Mutating a minibinder against GemA

The target was the GemA protein from Bacteroidota.

Target sequence: MNEEQLKQKRQRYHQLLIALGWERYKEVIVSSRFNVKSTIDLTEQQMDELIEDAKHHLYRQNRPVSADAKQLRTWRNRCLLVLAQRDIKATPKDWSAVNNELAKKQYQWIMSPAELEKGHINQKGLYAFTTVDDLKKLFNQLSAIRDNELIRAKREQEMAFKN

Starting minibinder: SRREVIRDLKAIIEYFSQKYKTTKEYLSELEKELEKAESSGGGGSSKEEKIAKLEEKIEEVVDQLDFAFSAIAFFEKLLEEAEEEEEEEEE

The two are predicted to dock like this:
Amino acid sequence: MNEEQLKQKRQRYHQLLIALGWERYKEVIVSSRFNVKSTIDLTEQQMDELIEDAKHHLYRQNRPVSADAKQLRTWRNRCLLVLAQRDIKATPKDWSAVNNELAKKQYQWIMSPAELEKGHINQKGLYAFTTVDDLKKLFNQLSAIRDNELIRAKREQEMAFKN
Amino acid sequence: SRREVIRDLKAIIEYFSQKYKTTKEYLSELEKELEKAESSGGGGSSKEEKIAKLEEKIEEVVDQLDFAFSAIAFFEKLLEEAEEEEEEEEE
Repeated sequence: MNEEQLKQKRQRYHQLLIALGWERYKEVIVSSRFNVKSTIDLTEQQMDELIEDAKHHLYRQNRPVSADAKQLRTWRNRCLLVLAQRDIKATPKDWSAVNNELAKKQYQWIMSPAELEKGHINQKGLYAFTTVDDLKKLFNQLSAIRDNELIRAKREQEMAFKN
Repeated sequence: SRREVIRDLKAIIEYFSQKYKTTKEYLSELEKELEKAESSGGGGSSKEEKIAKLEEKIEEVVDQLDFAFSAIAFFEKLLEEAEEEEEEEEE
């Protein structure tokens, strides 16, 4: 009974990894988490942990989202692109550059009065902008700043070339 | 060995970091094409259709960006744990 359940869990995990496109990383994941080379060596609890992690990632990738939630995600990422073009970048471990930039007063006119009154703006970053319309306004302002920086850099390059 | 796991994790992170970078560059090109389409002098349904297709493609590319970013986060967490474990062993 337990061995049949373990076999089914190993098959389930493999199928989840195929769905993620991560099946080739199975050995590295298992070795990193549990210091064994194969899922055959894992307990039922360890297999459950792997399955839940894979389901979480797959759900994020494939979850049904409302049109509004999808638009919010799209506009957040469009803002992140413009920020990155200005050398204000986030990594999974470090959002501080993005959060500190977006906490500046020049962006506060875009936020709702409720968000401004709550405070903690530099902890929320992009999530301080709660509607698609607000994110569009943010995108337009970030783009204008980027374009002005590019114009300035081009002018400086032209002056250097004339020397 | 722990060192082999660390090496392999770094290679996986580099792969997804490069994928994230190239996908971000593609999104930048799509944004430029969208700006051109929106500023063109022509009106009518042909312009609107082009803009709608670009916006749809941008959504698809954003999904790819989000997935690559999530993969980097996952494998970086594994790398941190592997590096902490190796440091303890070398004590």

None of these binders was made or tested; all structures and binding effects are predictions.

The first step changed I to E at position 12 of the binder. Engineered into the starting design, the mutation was predicted to loosen binding greatly. I12, in the first helix, had rested against target Y25 and V28, and the variant could not be placed on the target with confidence. A carboxylate was probably a poor match for that largely nonpolar surface. The starting design remained the running best.

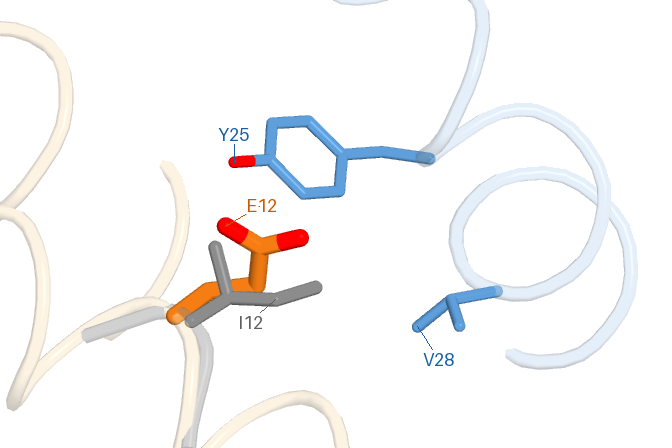
I to E at position 12, laid onto the earlier pose near target Y25 and V28, with the old side chain gray, the new one orange and target residues blue. Each close-up shows one of several predicted models, with close polar atoms joined by dashes; some don't hold up in repeat predictions, and the text doesn't count them.

The next step changed F to Y at position 74 and E to W at position 80, both in the second helix. When they were introduced into the running best, predicted binding was weakened. Y74 kept the phenylalanine's contacts with target W22, I29 and H57 and also reached D53. W80 only grazed target K93, with which E80 had formed a salt bridge, and binder S28 lost its packing against target L81. The missing charge pair or a partly buried hydroxyl could have been responsible. Neither mutation was kept.

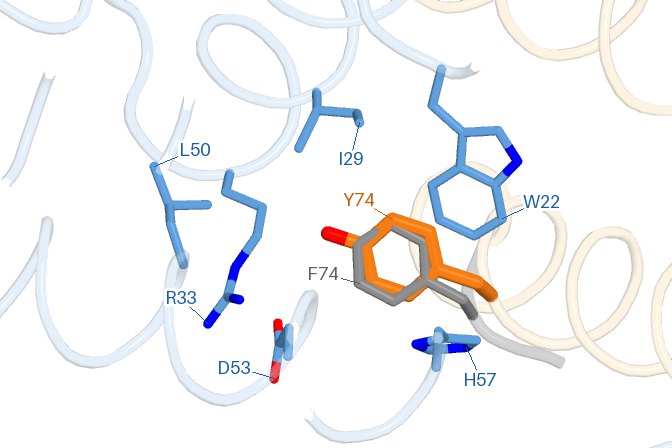
F to Y at position 74, with target W22, I29, D53 and H57 among the residues drawn.

Position 12 was then changed from I to A. As far as modelled binding went, this was beneficial. Alanine still touched target Y25 but no longer V28. Nearby, binder Y15 gained contact with target R24 and Y25, and binder F16 with target W22. The second helix gave up some interactions, including the salt bridge from D66 to target R60 and the packing of F67 on target W22. The smaller side chain may have let the first helix settle closer around Y25. This became the running best.

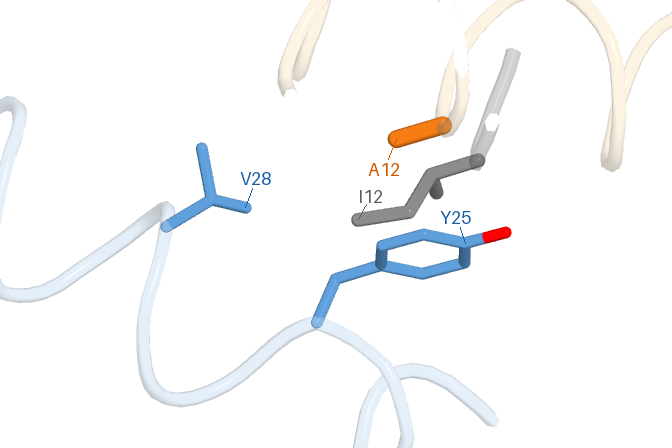
I to A at position 12, beside target Y25 and V28.

The following step changed F to G at position 69 and A to L at position 71. In terms of predicted binding, the pair was a large step backward, and no reliable pose emerged. F69 had lain against target T91, P92 and W95, and A71 against W22. Glycine removes the aromatic ring and tends to destabilize helices, while leucine may have crowded a space suited to a methyl group. Either could explain the result, and both were discarded.

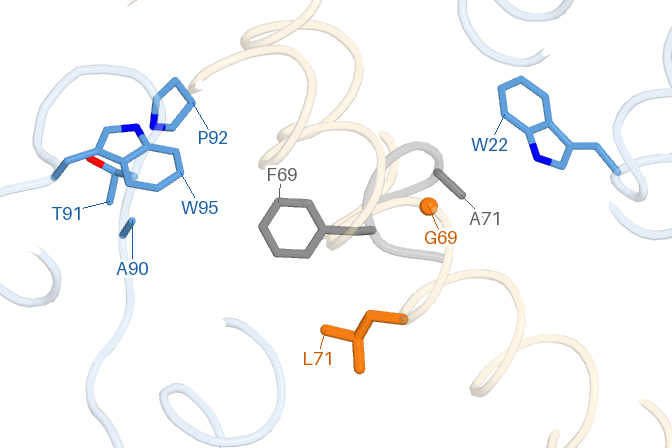
F to G at position 69 and A to L at position 71, near target W22, T91, P92 and W95.

Next came F to K at position 67, in the second helix. Engineered into the running best, the mutation tightened binding in the prediction. Both side chains packed against target Q61, so the contacts did not explain the gain. With only that polar partner left to it, the position may have suited a flexible, charged residue better than a hydrophobic ring. K67 was carried forward.

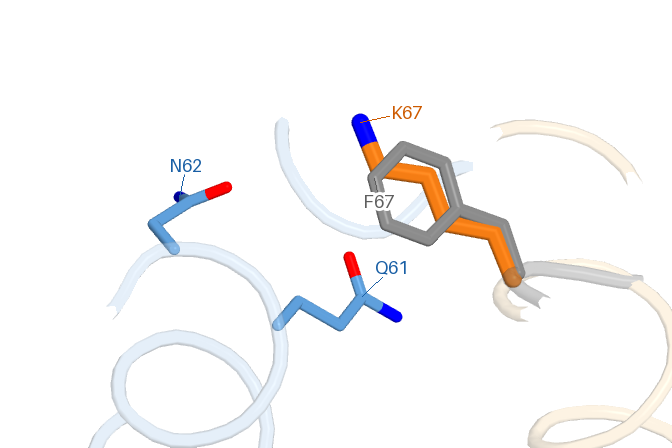
F to K at position 67, near target Q61 and N62.

Position 70 was changed from S to D. When this was introduced into the running best, computed binding was weakened. The serine had no stable partner at this stage, whereas aspartate touched target Q61 and formed a salt bridge with K118. However, the binder shifted. Its L27 and S28 left target L81, S28 lost its hydrogen bond to Q85, and L27 and E31 met target Y127 instead. The new contacts apparently did not make up for the old ones, and the variant was dropped.

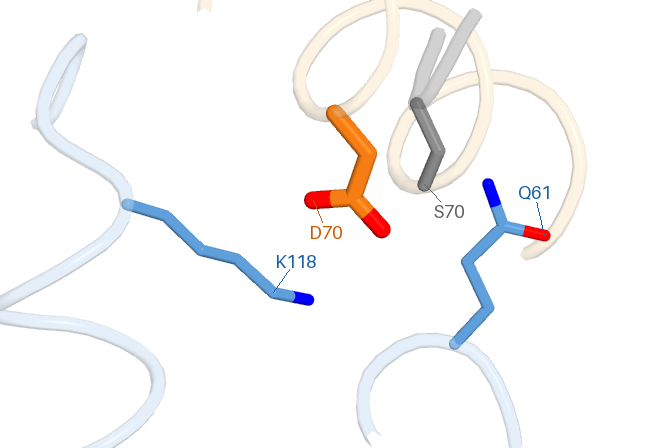
S to D at position 70, with target Q61 and K118.

Another step combined D to Q at position 8 with S to D at position 70. As far as predicted binding went, the combination was neutral. Q8, in the first helix, packed on target V28 as D8 had, and D70 only brushed target W22 and Q61. The glutamine may have offset the cost of D70, though its contacts did not show how. The running best was unchanged.

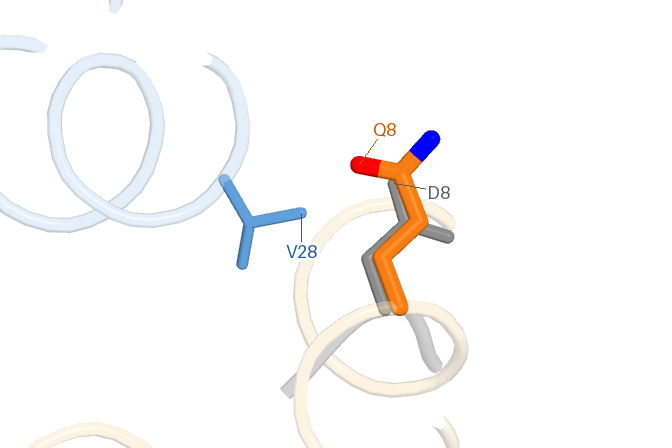
D to Q at position 8, beside target V28.

Position 12 was next changed from A to R. In terms of modelled binding, this was a step backward from the running best. Arginine still packed on target Y25 and added hydrogen bonds to it and to the backbone of G21. The pose moved, though: binder D8 left target V28 for R24 and Y25, and binder V5 came away from target S31 and S32. Together with the glutamate and alanine results, this suggested that the site preferred a small, uncharged residue. A12 stayed.

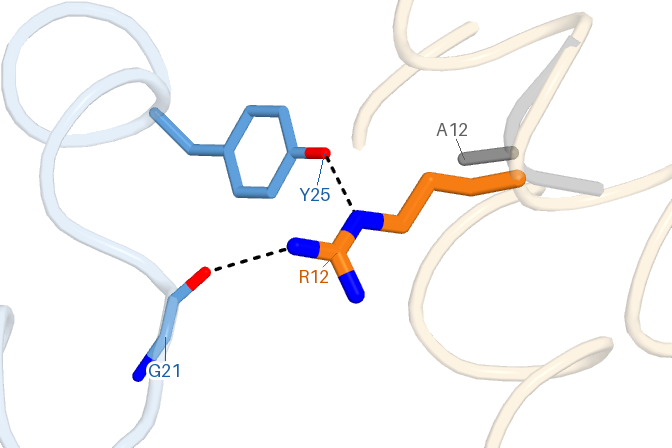
A to R at position 12, near target G21 and Y25, with the old binder laid onto the new pose.

The next mutation was S to A at position 28, in the first helix. Engineered into the running best, it was predicted to preserve binding. Alanine kept the packing against target L81 but could not hydrogen-bond to Q85, which implied that this bond contributed little. It was not adopted.

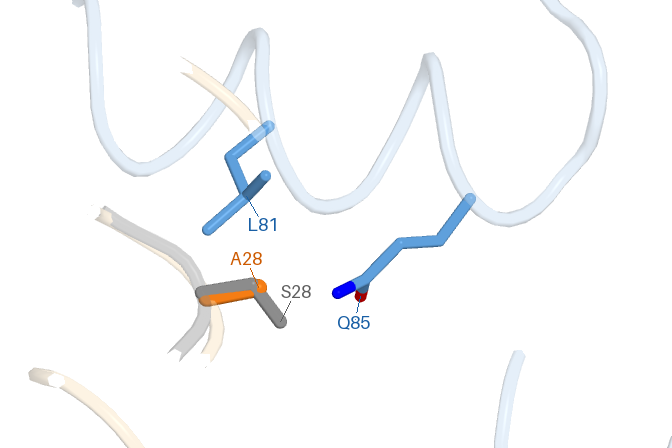
S to A at position 28, beside target L81 and Q85.

When K to R at position 77 was introduced into the running best, expected binding was left essentially unchanged. Neither residue made a lasting contact with the target from this second-helix site, and the positive charge was conserved. K77 was retained.

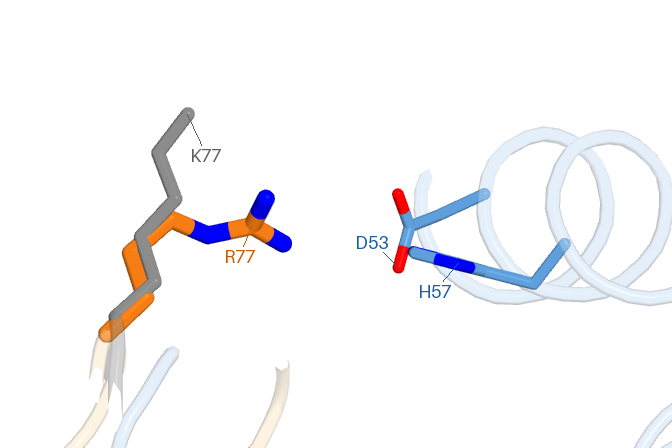
K to R at position 77, with target D53 and H57.

Position 24, in the first helix, was changed from K to E. As far as computed binding went, the charge reversal was neutral. Lysine had packed against target L81 and A84, while glutamate touched only L81. The aliphatic part of the side chain probably mattered more here than the sign of its charge. The running best stood.

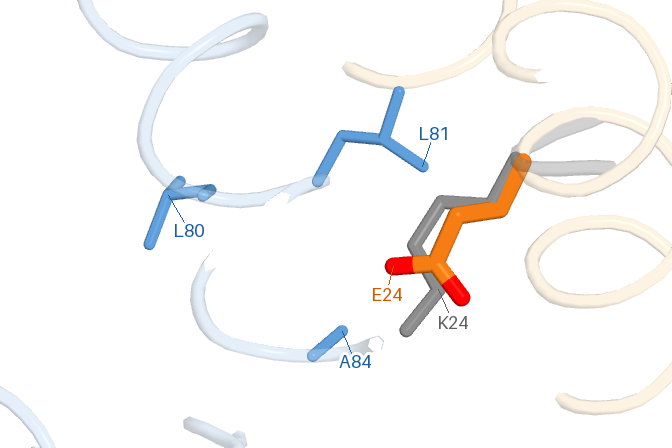
K to E at position 24, near target L80, L81 and A84.

Then came Y to H at position 15. In terms of predicted binding, it was neither a gain nor a loss. Tyrosine had packed on target R24 and Y25; the smaller histidine ring stayed against Y25 and hydrogen-bonded to R24, seemingly an even trade. Y15 was kept.

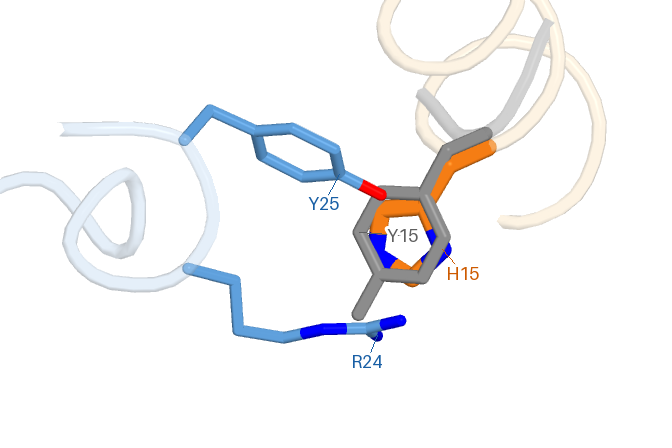
Y to H at position 15, beside target R24 and Y25.

The next step changed K to M at position 24 and D to E at position 66. Engineered into the running best, the mutations were predicted to tighten binding. M24 packed against target L80 and L81 in place of L81 and A84, a plausible fit for a flexible nonpolar chain. E66 still lay against target R73, but exchanged the aspartate's salt bridge with it for a hydrogen bond to N77. Neither mutation was tried alone, so the credit could not be divided. Both entered the running best.

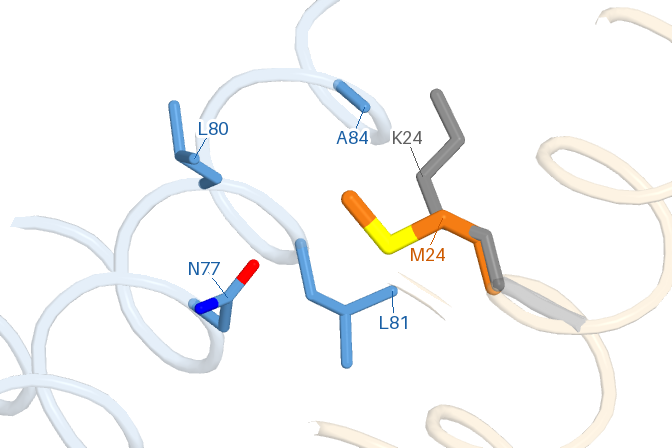
K to M at position 24, near target N77, L80, L81 and A84.

When V to I at position 5 was introduced into the running best, modelled binding was essentially unchanged. Both residues packed on target S31 and S32 from the start of the first helix, and the extra carbon found no new partner. V5 remained.

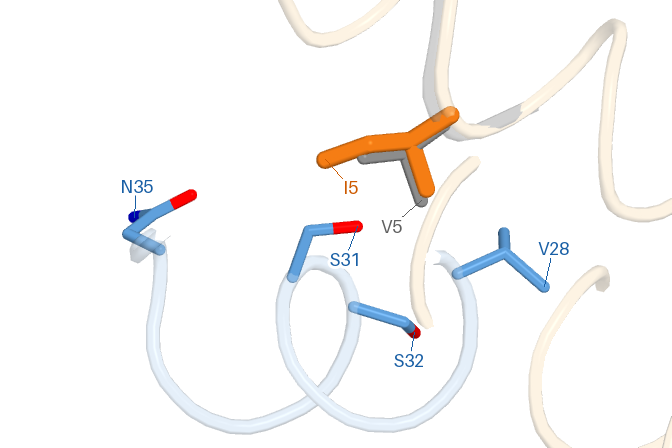
V to I at position 5, near target V28, S31, S32 and N35.

A further step changed S to V at position 28 and E to H at position 66. As far as predicted binding went, the pair was detrimental. V28 on the binder kept target L81 but lost the hydrogen bond to Q85. H66 made only slight contact with target R73 and lost the bond to N77. Since alanine had shown the Q85 bond to be dispensable, suspicion fell on the histidine or on valine's branched shape. Neither was carried forward.

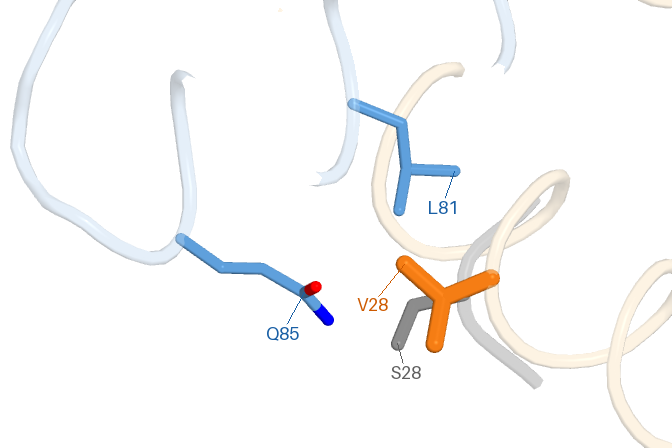
S to V at position 28, beside target L81 and Q85.

Position 11 was changed from A to E, together with S to A at position 28. In terms of computed binding, this was neither a gain nor a loss. Both residues at position 11 only skimmed target Y25, so the charge presumably stayed exposed to solvent, and A28 again held target L81 without the Q85 bond. The running best was left as it was.

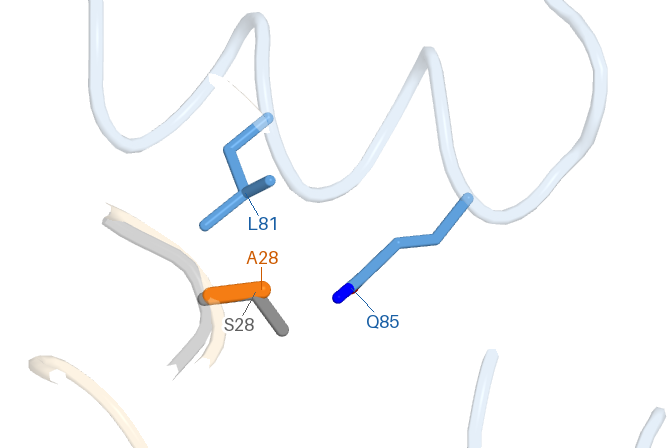
S to A at position 28, with target L81 and Q85 drawn.

The overall best design carried I to A at position 12, K to M at position 24, D to E at position 66 and F to K at position 67. It was predicted to bind far better than the starting design, with a confidently modelled interface.

Final minibinder: SRREVIRDLKAAIEYFSQKYKTTMEYLSELEKELEKAESSGGGGSSKEEKIAKLEEKIEEVVDQLEKAFSAIAFFEKLLEEAEEEEEEEEE

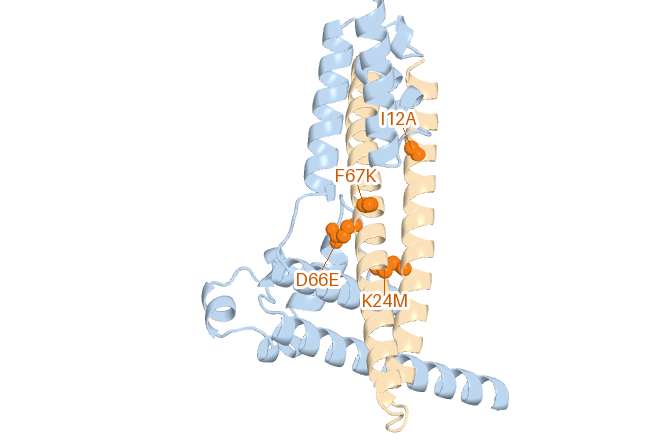
The final complex, with the target pale blue, the binder pale orange and the side chains that differ from the start as orange spheres.

The predictions favored a binder that covered the target's W22, Y25, V28 and I29 with nonpolar side chains: L9, F16, A71, F74, F75 and L78, with a small residue at position 12 and a ring at position 15. Binder F69, I72 and A73 covered the target loop at P92, and M24 and L27 lay against the helix bearing L81. Acidic residues served the polar surroundings, with binder E31 paired to target R78, D63 to R73, and E66 to N77. Lysine was preferred to phenylalanine at position 67. Several of these contacts were never probed by mutation, and the others often only in pairs.

The predictions disfavored long or charged residues at position 12, aspartate alone at position 70, and the paired mutations at 69 and 71, 74 and 80, and 28 and 66. Positions 5, 11, 15 and 77 tolerated the substitutions tried, as position 28 did alanine. New hydrogen bonds and salt bridges did not improve predicted binding when they came with a shift away from the existing packing.